A proline, set in a strand between a phenylalanine and a leucine, gives this site its character: a short nonpolar stretch with an aspartate right beside it. The target is a putative integral membrane protein from Alphaproteobacteria, possibly just one domain of it, and the binder is a nanobody. All structures and binding outcomes here are computer predictions, not measurements.

Target sequence: MSLRFLAALAASLVLTFGPVPTALAQKGPTTGGEQIAIRVCNNANDNARIALSYQPVGSDQFFNEGWFAVPSRSCQDIATTSNGYFYGYAEVEGDGARHWNGDFPLCVQYPGPYEFWSVGHTSCDSRQALQYFVQMHSERWGVYTWTLDPGP

Starting nanobody: QVQLVETGGGSVQAGDSLTLSCAASERSLSDFVIGWYRQVPGKEREPVAALTPDGGVANYADSVEGRFTISRDNAKNTMYLRMSSLKPEDTAVYYCAAFDPWGREGPLGYWGQGTQVTVSS

Structure prediction before any mutation:
């Protein structure tokens, strides 16, 4: 049985009954160099590893990479994006049945490290597995913190 | 854009089988990751099953493994969830979804409106 942890900012996630609206990928201004630093804070007792899908600064494409190590009770800035939407999946290191996930199925690769651009992919390949990513959205430049809370 | 319409929901008894269908229009499902999700009122929606494009990987929630089967028929542009050995805890609104995880501007997801499944003791 998978243990699902909510990854949250202090701000509320909107939970709705009925259709979930599709959020289109959204870019901040393409000039001026504005960007979002993606910070992960691991509040759990276990070390975590993070898979990320995001638009790197200076690119017009999404990039997928893993695994970023975020030790128990620590924070790490793991990437910088120019897009207000980005996607994260986290699992307890050595125990992927315990994870922090969402709705978006994306390919990850075991073992890591891995990296690949989204453009040009058509499926998960033989070294990849499907995992459910959290869609995250920031309406402001600066630091976005994704907090990994202990399970219930 | 993709429009998804679920059918096949309803009320059944524990132990029964039920097949949900999800027909797509406007675009072929053949290049999408397709999936089924369910939501019990007051709880977060949870993934039930997913299927990658052709040659693909099926992924199931632990609670339904061995009882549920996701499939697709690309000629009919339709995905299915066959549910067997149904339990009262399978009672939920079921949503089909299609995802383009490879999009240039990021992953895109399309969702159906949902269909109620009720399983009585």
């Amino acid at each position: 049985m998978s243990l699902r942890f909510l990854a949250a900012l202090a701000a509320s996630l909107v939970l709705t009954f009925g259709p979930v609206p599709t959020a289109l990928a959204q870019k901040g201004p393409t000039t001026g160099g504005e960007q979002i630093a993606i910070r992960v804070c691991n509040n759990a007792n276990d070390n975590a590893r993070i898979a990320l899908s995001y638009q790197p600064v200076g690119s017009d494409q999404f990039f997928n990479e893993g695994w970023f190590a975020v030790p128990s009770r620590s924070c790490q800035d793991i990437a910088t994006t120019s897009n207000g939407y980005f996607y994260g999946y986290a699992e307890v290191e050595g125990d992927g049945a315990r994870h922090w996930n969402g709705d978006f199925p994306l390919c990850v690769q075991y073992p890591g490290p891995y990296e690949f651009w989204s453009v040009g992919h058509t499926s998960c390949d033989s070294r990849q597995a499907l995992q459910y990513f959290v869609q995250m959205h920031s309406e402001r430049w600066g630091v976005y913190t994704w907090t990994l809370d202990p399970g219930p | 854009q993709v429009q998804l319409v679920e059918t096949g929901g309803g009320s059944v008894q524990a132990g029964d089988s039920l097949t949900l269908s999800c027909a797509a229009s406007e675009r072929s499902l053949s290049d999408f990751v397709i999936g089924w999700y369910r939501q019990v009122p007051g709880k977060e929606r949870e993934p039930v099953a997913a299927l990658t494009p052709d040659g693909g990987v099926a992924n199931y929630a632990d609670s339904v493994e061995g009882r549920f089967t996701i499939s697709r028929d690309n000629a009919k542009n339709t995905m299915y969830l066959r549910m067997s050995s149904l339990k009262p805890e399978d009672t939920a609104v079921y949503y089909c979804a299609a995802f383009d995880p490879w999009g240039r501007e990021g992953p895109l997801g399309y969702w159906g409106q949902g269909t109620q499944v009720t399983v009585s003791s």

Numbering runs sequentially along each chain and follows no antibody scheme. The proline is target Pro105, and at the start it meets binder Val33 and Phe99. The binder's CDR3 also reaches target Phe62, Tyr87 and the loop around Thr122, while its framework covers target Asp103 and Tyr132. Each variant is compared with the current lead, initially this starting design.

The P107W variant, in CDR3, is expected to bind the target far less tightly than the current lead. Binder Pro107 nestles among target Phe62, Tyr87, Phe104 and Leu106, with a backbone hydrogen bond to Tyr87. Tryptophan reaches target Pro105 but loses both that bond and Phe62, and the pose shifts. The indole is probably too bulky for a space that suits a compact ring.

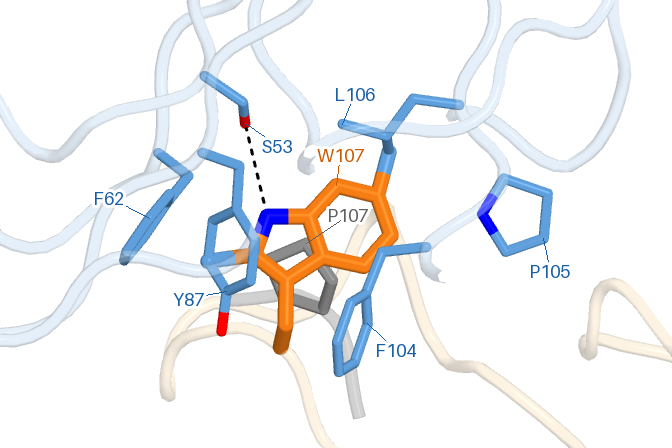
P107W, with the old side chain in gray, the new one in orange, and target residues including Phe62, Tyr87 and Phe104 in blue. Throughout, dashed lines are the polar contacts of just the one model drawn; some don't hold up in repeat predictions, and the text doesn't count them.

In the T52S variant, the predicted interaction with the target is preserved. This CDR2 swap keeps the hydroxyl and removes a methyl group. As the binder resettles, the residue trades target Leu130 for Cys124, an exchange that seems roughly even. The lead keeps threonine.

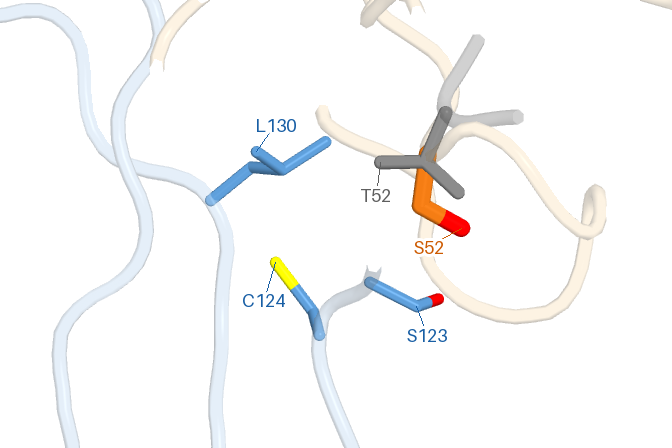
T52S beside target Ser123, Cys124 and Leu130.

For this binder, F99Y is predicted to hinder binding severely. Phe99, in CDR3, lies against target Phe104 and Pro105, and tyrosine keeps both contacts. The losses appear elsewhere, including the salt bridge from binder Arg45 to target Asp103. The added hydroxyl may be hard to accommodate here without disturbing the neighbors.

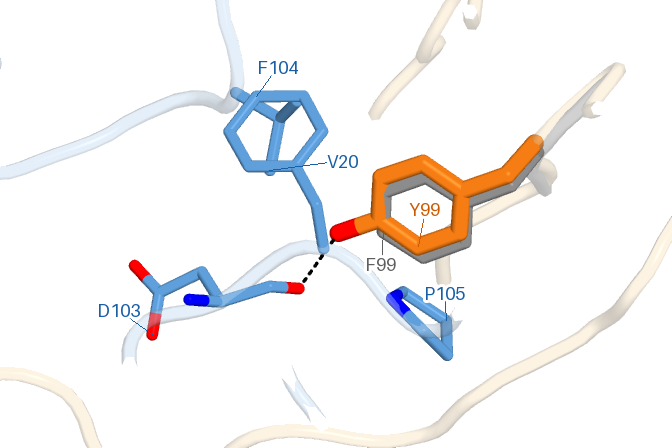
F99Y with target Asp103, Phe104 and Pro105.

With Y110F on the binder, computed affinity about matches that of the current lead. Neither ring makes a lasting target contact from this CDR3 position, which is presumably why the hydroxyl matters so little. The swap is not kept.

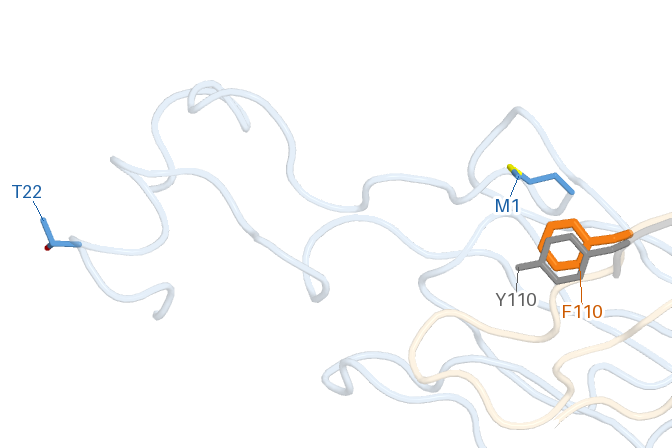
Y110F with target Met1 and Thr22.

Computationally, the binder carrying F99N binds far less favorably than the current lead. A small polar amide replaces the ring that covers target Phe104 and Pro105. No reliable pose emerges, so the new contacts cannot be described, but loss of that nonpolar cover is a reasonable explanation.

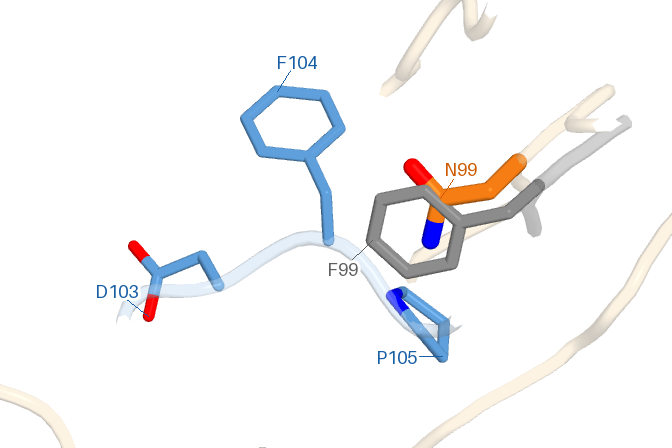
F99N with target Asp103, Phe104 and Pro105.

The R104P variant is expected to bind more tightly than the current lead. In CDR3, Arg104 forms a salt bridge with target Asp60 and touches Val119, whereas proline only grazes target Gln55, Asp60 and Phe62. The gains appear in CDR2: binder Thr52 now hydrogen-bonds to target Ser123, which binder Trp102 releases, and both Thr52 and binder Val57 meet target Cys124. Proline may restrain CDR3 in a shape that lets CDR2 settle, repaying the lost salt bridge. This variant becomes the lead.

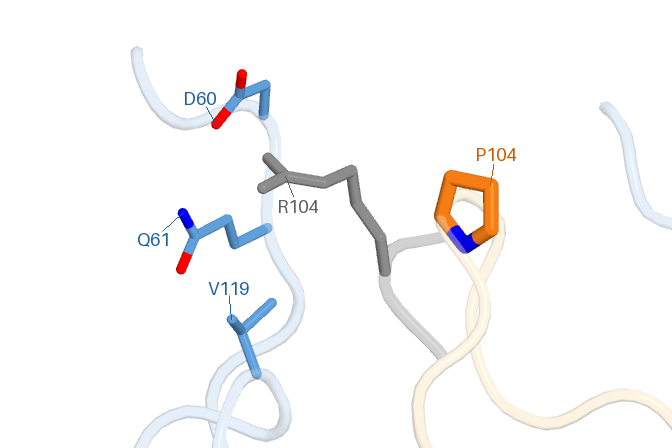
R104P with target Asp60, Gln61 and Val119.

In the G56I variant, the modelled interaction is strengthened. Neither glycine nor isoleucine holds a steady target contact from this CDR2 position, so direct contacts do not explain the gain. The pose does shift, perhaps because a branched residue limits the loop's freedom. The lead now carries R104P/G56I.

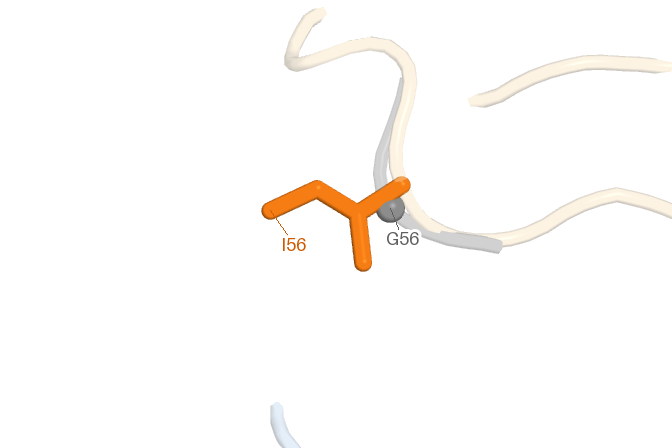
G56I, with no target residue near enough to be drawn.

D54S is predicted to hinder binding greatly. In the current lead, Asp54 of CDR2 rests against target Ser123 and hydrogen-bonds to it. The shorter serine hardly reaches that partner, the pose moves, and binder Pro53 loses its own contact with Ser123. Polarity alone appears insufficient: the reach of the carboxylate and its strength as an acceptor probably both count.

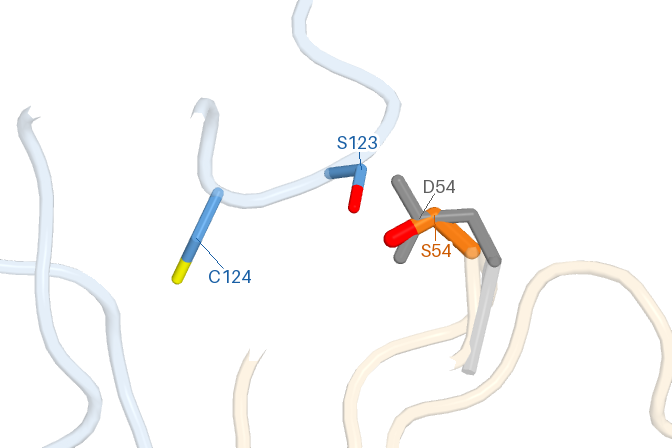
D54S near target Ser123 and Cys124, with the old binder overlaid on the new pose.

With F99L, predicted affinity falls below that of the current lead. Leucine still meets target Phe104 and Pro105, but the binder shifts, parting its Val33 from target Leu130 and its Trp102 from target Ser118. New CDR3 contacts do not appear to compensate. A branched aliphatic group seems only a partial substitute for the flat ring.

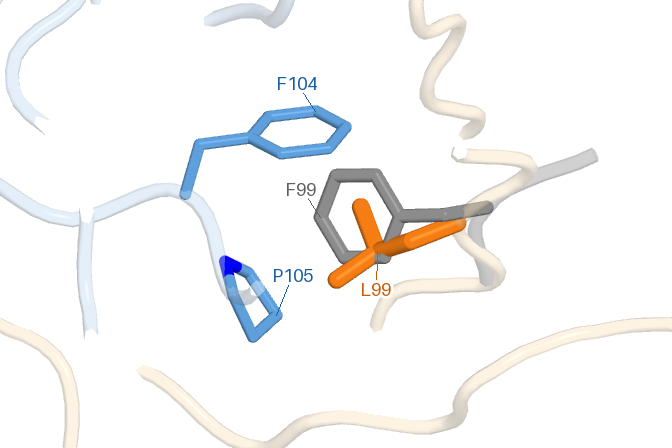
F99L against target Phe104 and Pro105, with the old binder overlaid on the new pose.

Computationally, the binder carrying V33I binds comparably to the current lead. Either side chain at this CDR1 position touches target Pro105 and Leu130, suggesting room for an extra carbon. The pose adjusts, with CDR3 gaining some contacts and losing others. Valine stays.

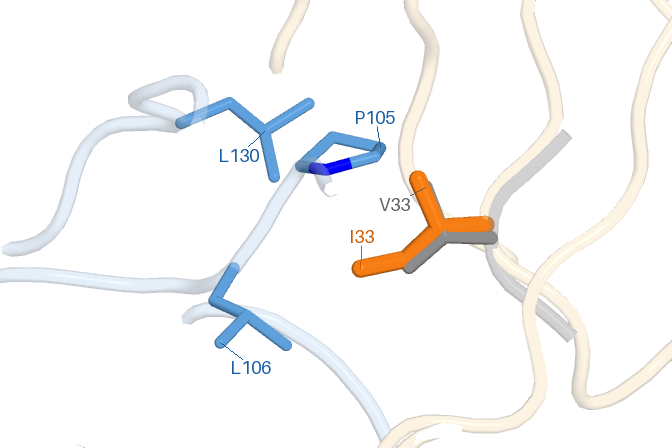
V33I with target Pro105, Leu106 and Leu130.

The V57L variant is expected to bind less tightly than the current lead. Val57 in CDR2 sits against target Cys124 and Ala129. Leucine merely brushes these and their neighbors, and in the shifted pose CDR3 loses hydrogen bonds to target Ser118 and Asn83. Both side chains are nonpolar, so valine's shorter, beta-branched shape is the likely advantage.

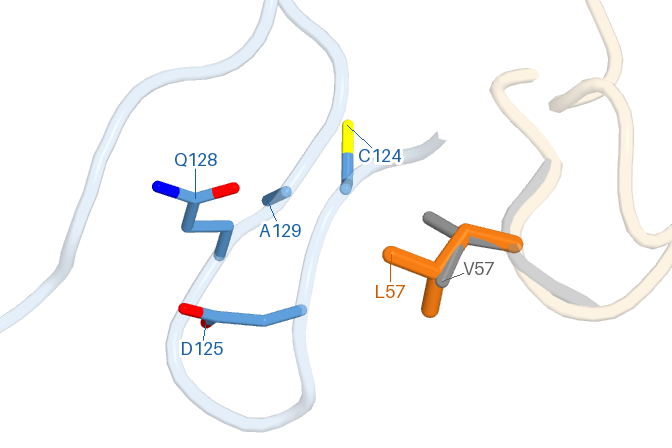
V57L near target Cys124, Asp125, Gln128 and Ala129, with the old binder overlaid on the new pose.

In the D31E variant, the computed interaction is preserved. This CDR1 swap keeps the charge and lengthens a side chain that has no persistent target contact before or after. The lead is unchanged.

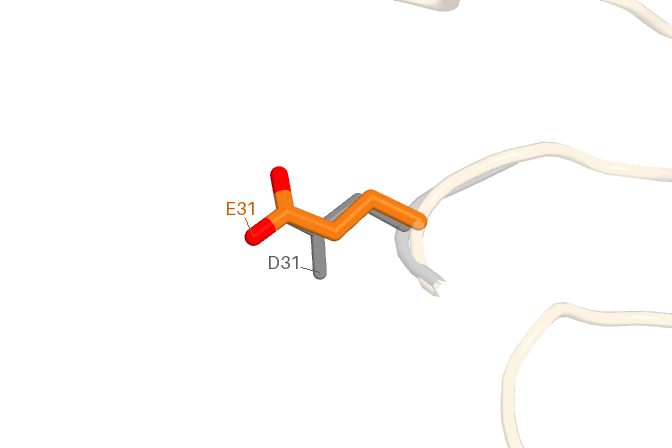
D31E, with no target residue close enough to show.

For this binder, G106W is predicted to hinder binding badly. Gly106 in CDR3 lies just within reach of target Phe62 and Tyr87, yet tryptophan finds no stable partner. The binder moves and loses its salt bridge to target Asp103, along with hydrogen bonds to Ser118 and Asn83. Glycine may be needed for its small size or for the backbone angles it allows.

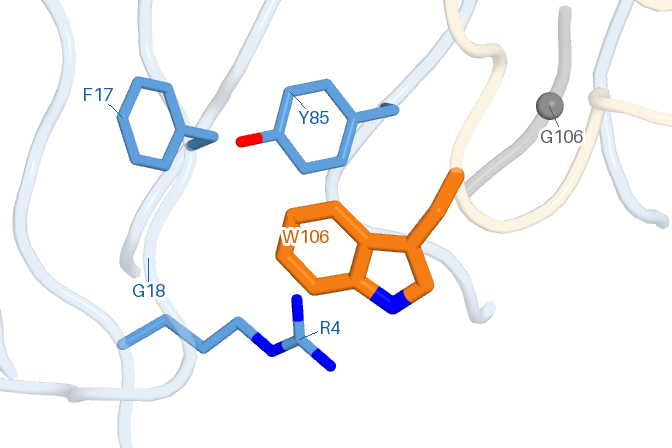
G106W with target Arg4, Phe17, Gly18 and Tyr85, the old binder overlaid on the new pose.

With F99P, modelled affinity drops far below that of the current lead. Proline retains target Pro105 but loses Phe104. The shifted binder picks up target His121 while giving up contacts with Tyr132, Ser123 and Cys124. The missing aromatic ring and a constrained backbone probably both contribute.

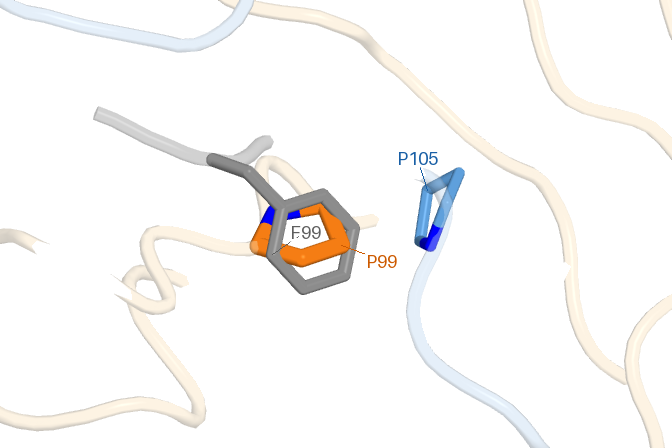
F99P beside target Pro105, with the old binder overlaid on the new pose.

Computationally, the binder carrying L51Y binds much less favorably than the current lead. This CDR2 residue only skims target Leu130 in either form, so its own contacts explain little. Elsewhere, binder Val33 loses Leu130 and binder Trp102 loses its hydrogen bond to target Ser118. The larger ring may disturb packing within the nanobody itself.

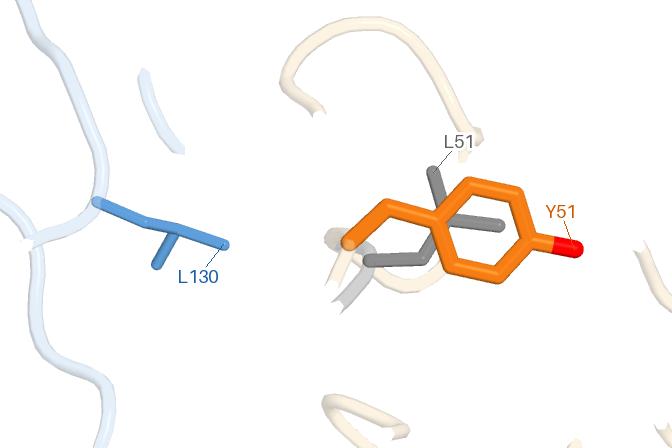
L51Y with target Leu130.

The E105G variant is expected to bind about as well as the current lead. Glu105 in CDR3 leans on target Tyr85 and makes a backbone hydrogen bond to Tyr87. Glycine keeps neither, but in the new pose binder Trp102 gains target His121 and Ser123, and binder Pro107 gains target Phe62. These may offset the losses. The swap is not carried forward.

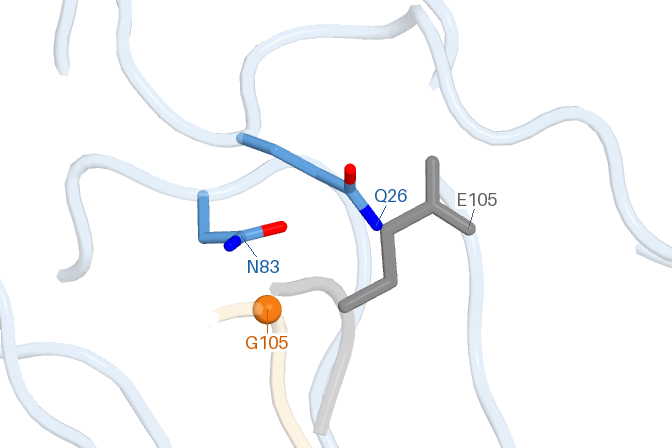
E105G with target Gln26 and Asn83, the old binder overlaid on the new pose.

In the P53V variant, the predicted interaction is weakened. Pro53 in CDR2 spans target Thr122 and Ser123, while valine touches only Thr122. Binder Val33 and Val57 also lose target Leu130 and Ala129, respectively. The proline ring plausibly shapes CDR2 to follow this target loop.

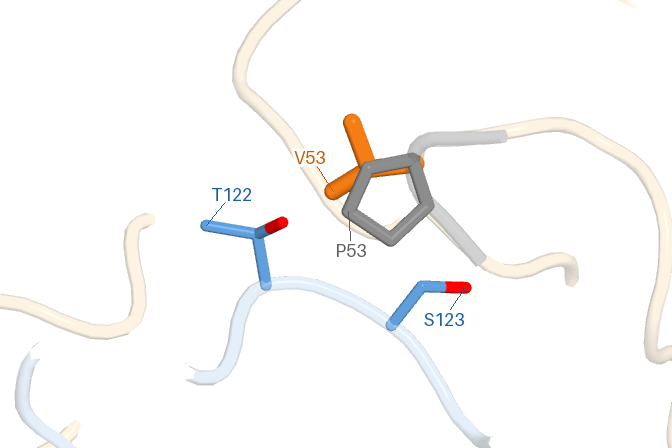
P53V beside target Thr122 and Ser123.

A50W is predicted to hinder binding severely. Ala50 in CDR2 fits against target Pro105 and Tyr132, and its backbone hydrogen-bonds to Tyr132. With tryptophan, the binder cannot be placed with confidence. The likeliest reading is that an indole overfills the space that a methyl group occupies.

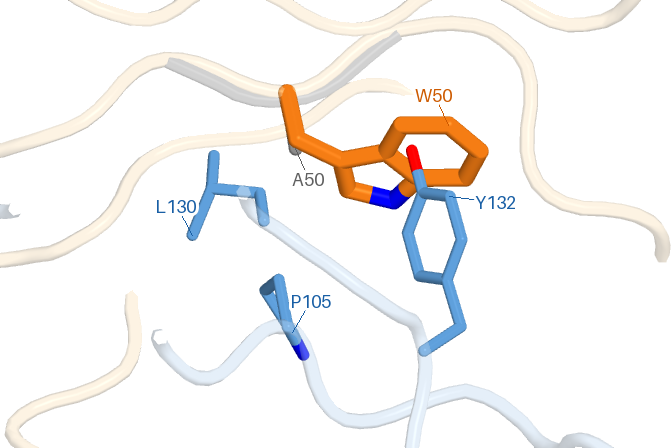
A50W with target Pro105, Leu130 and Tyr132, the variant overlaid on the earlier design's pose.

The best design overall is R104P/G56I. It is predicted to bind far better than the starting nanobody, and its interface is modelled with confidence.

Final sequence: QVQLVETGGGSVQAGDSLTLSCAASERSLSDFVIGWYRQVPGKEREPVAALTPDGIVANYADSVEGRFTISRDNAKNTMYLRMSSLKPEDTAVYYCAAFDPWGPEGPLGYWGQGTQVTVSS

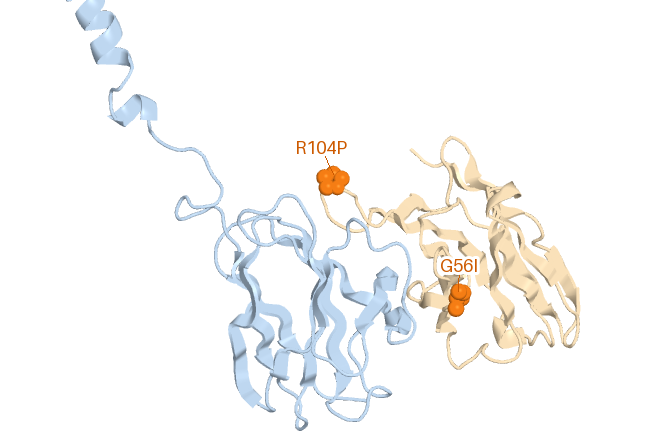
The whole final complex, with the target in pale blue, the binder in pale orange and the R104P/G56I side chains as orange spheres.

The predictions favor a binder that covers target Phe104 and Pro105 with closely fitted nonpolar side chains. Binder position 99 wants phenylalanine: leucine falls short, and tyrosine, asparagine and proline fall far short. Around it, the binder does best with a small residue at 50, valine or isoleucine at 33, and proline at 107 against target Tyr87 and Leu106. Framework Tyr37, Arg45 and Pro47 hold target Asp103 and Tyr132 in the model, although no swap tests them directly.

Along target Thr122 to Cys124, the predictions favor a CDR2 with proline at 53, a hydrogen-bonding aspartate at 54 and a compact valine at 57, with either threonine or serine at 52. Binder Pro104 and Ile56 improve predicted binding with little direct side-chain contact, possibly through loop shape, while binder positions 31, 105 and 110 tolerate the swaps tried. Above all, avoid large aromatic side chains at binder positions 50, 51, 106 and 107, where each one tried sharply lowers predicted binding.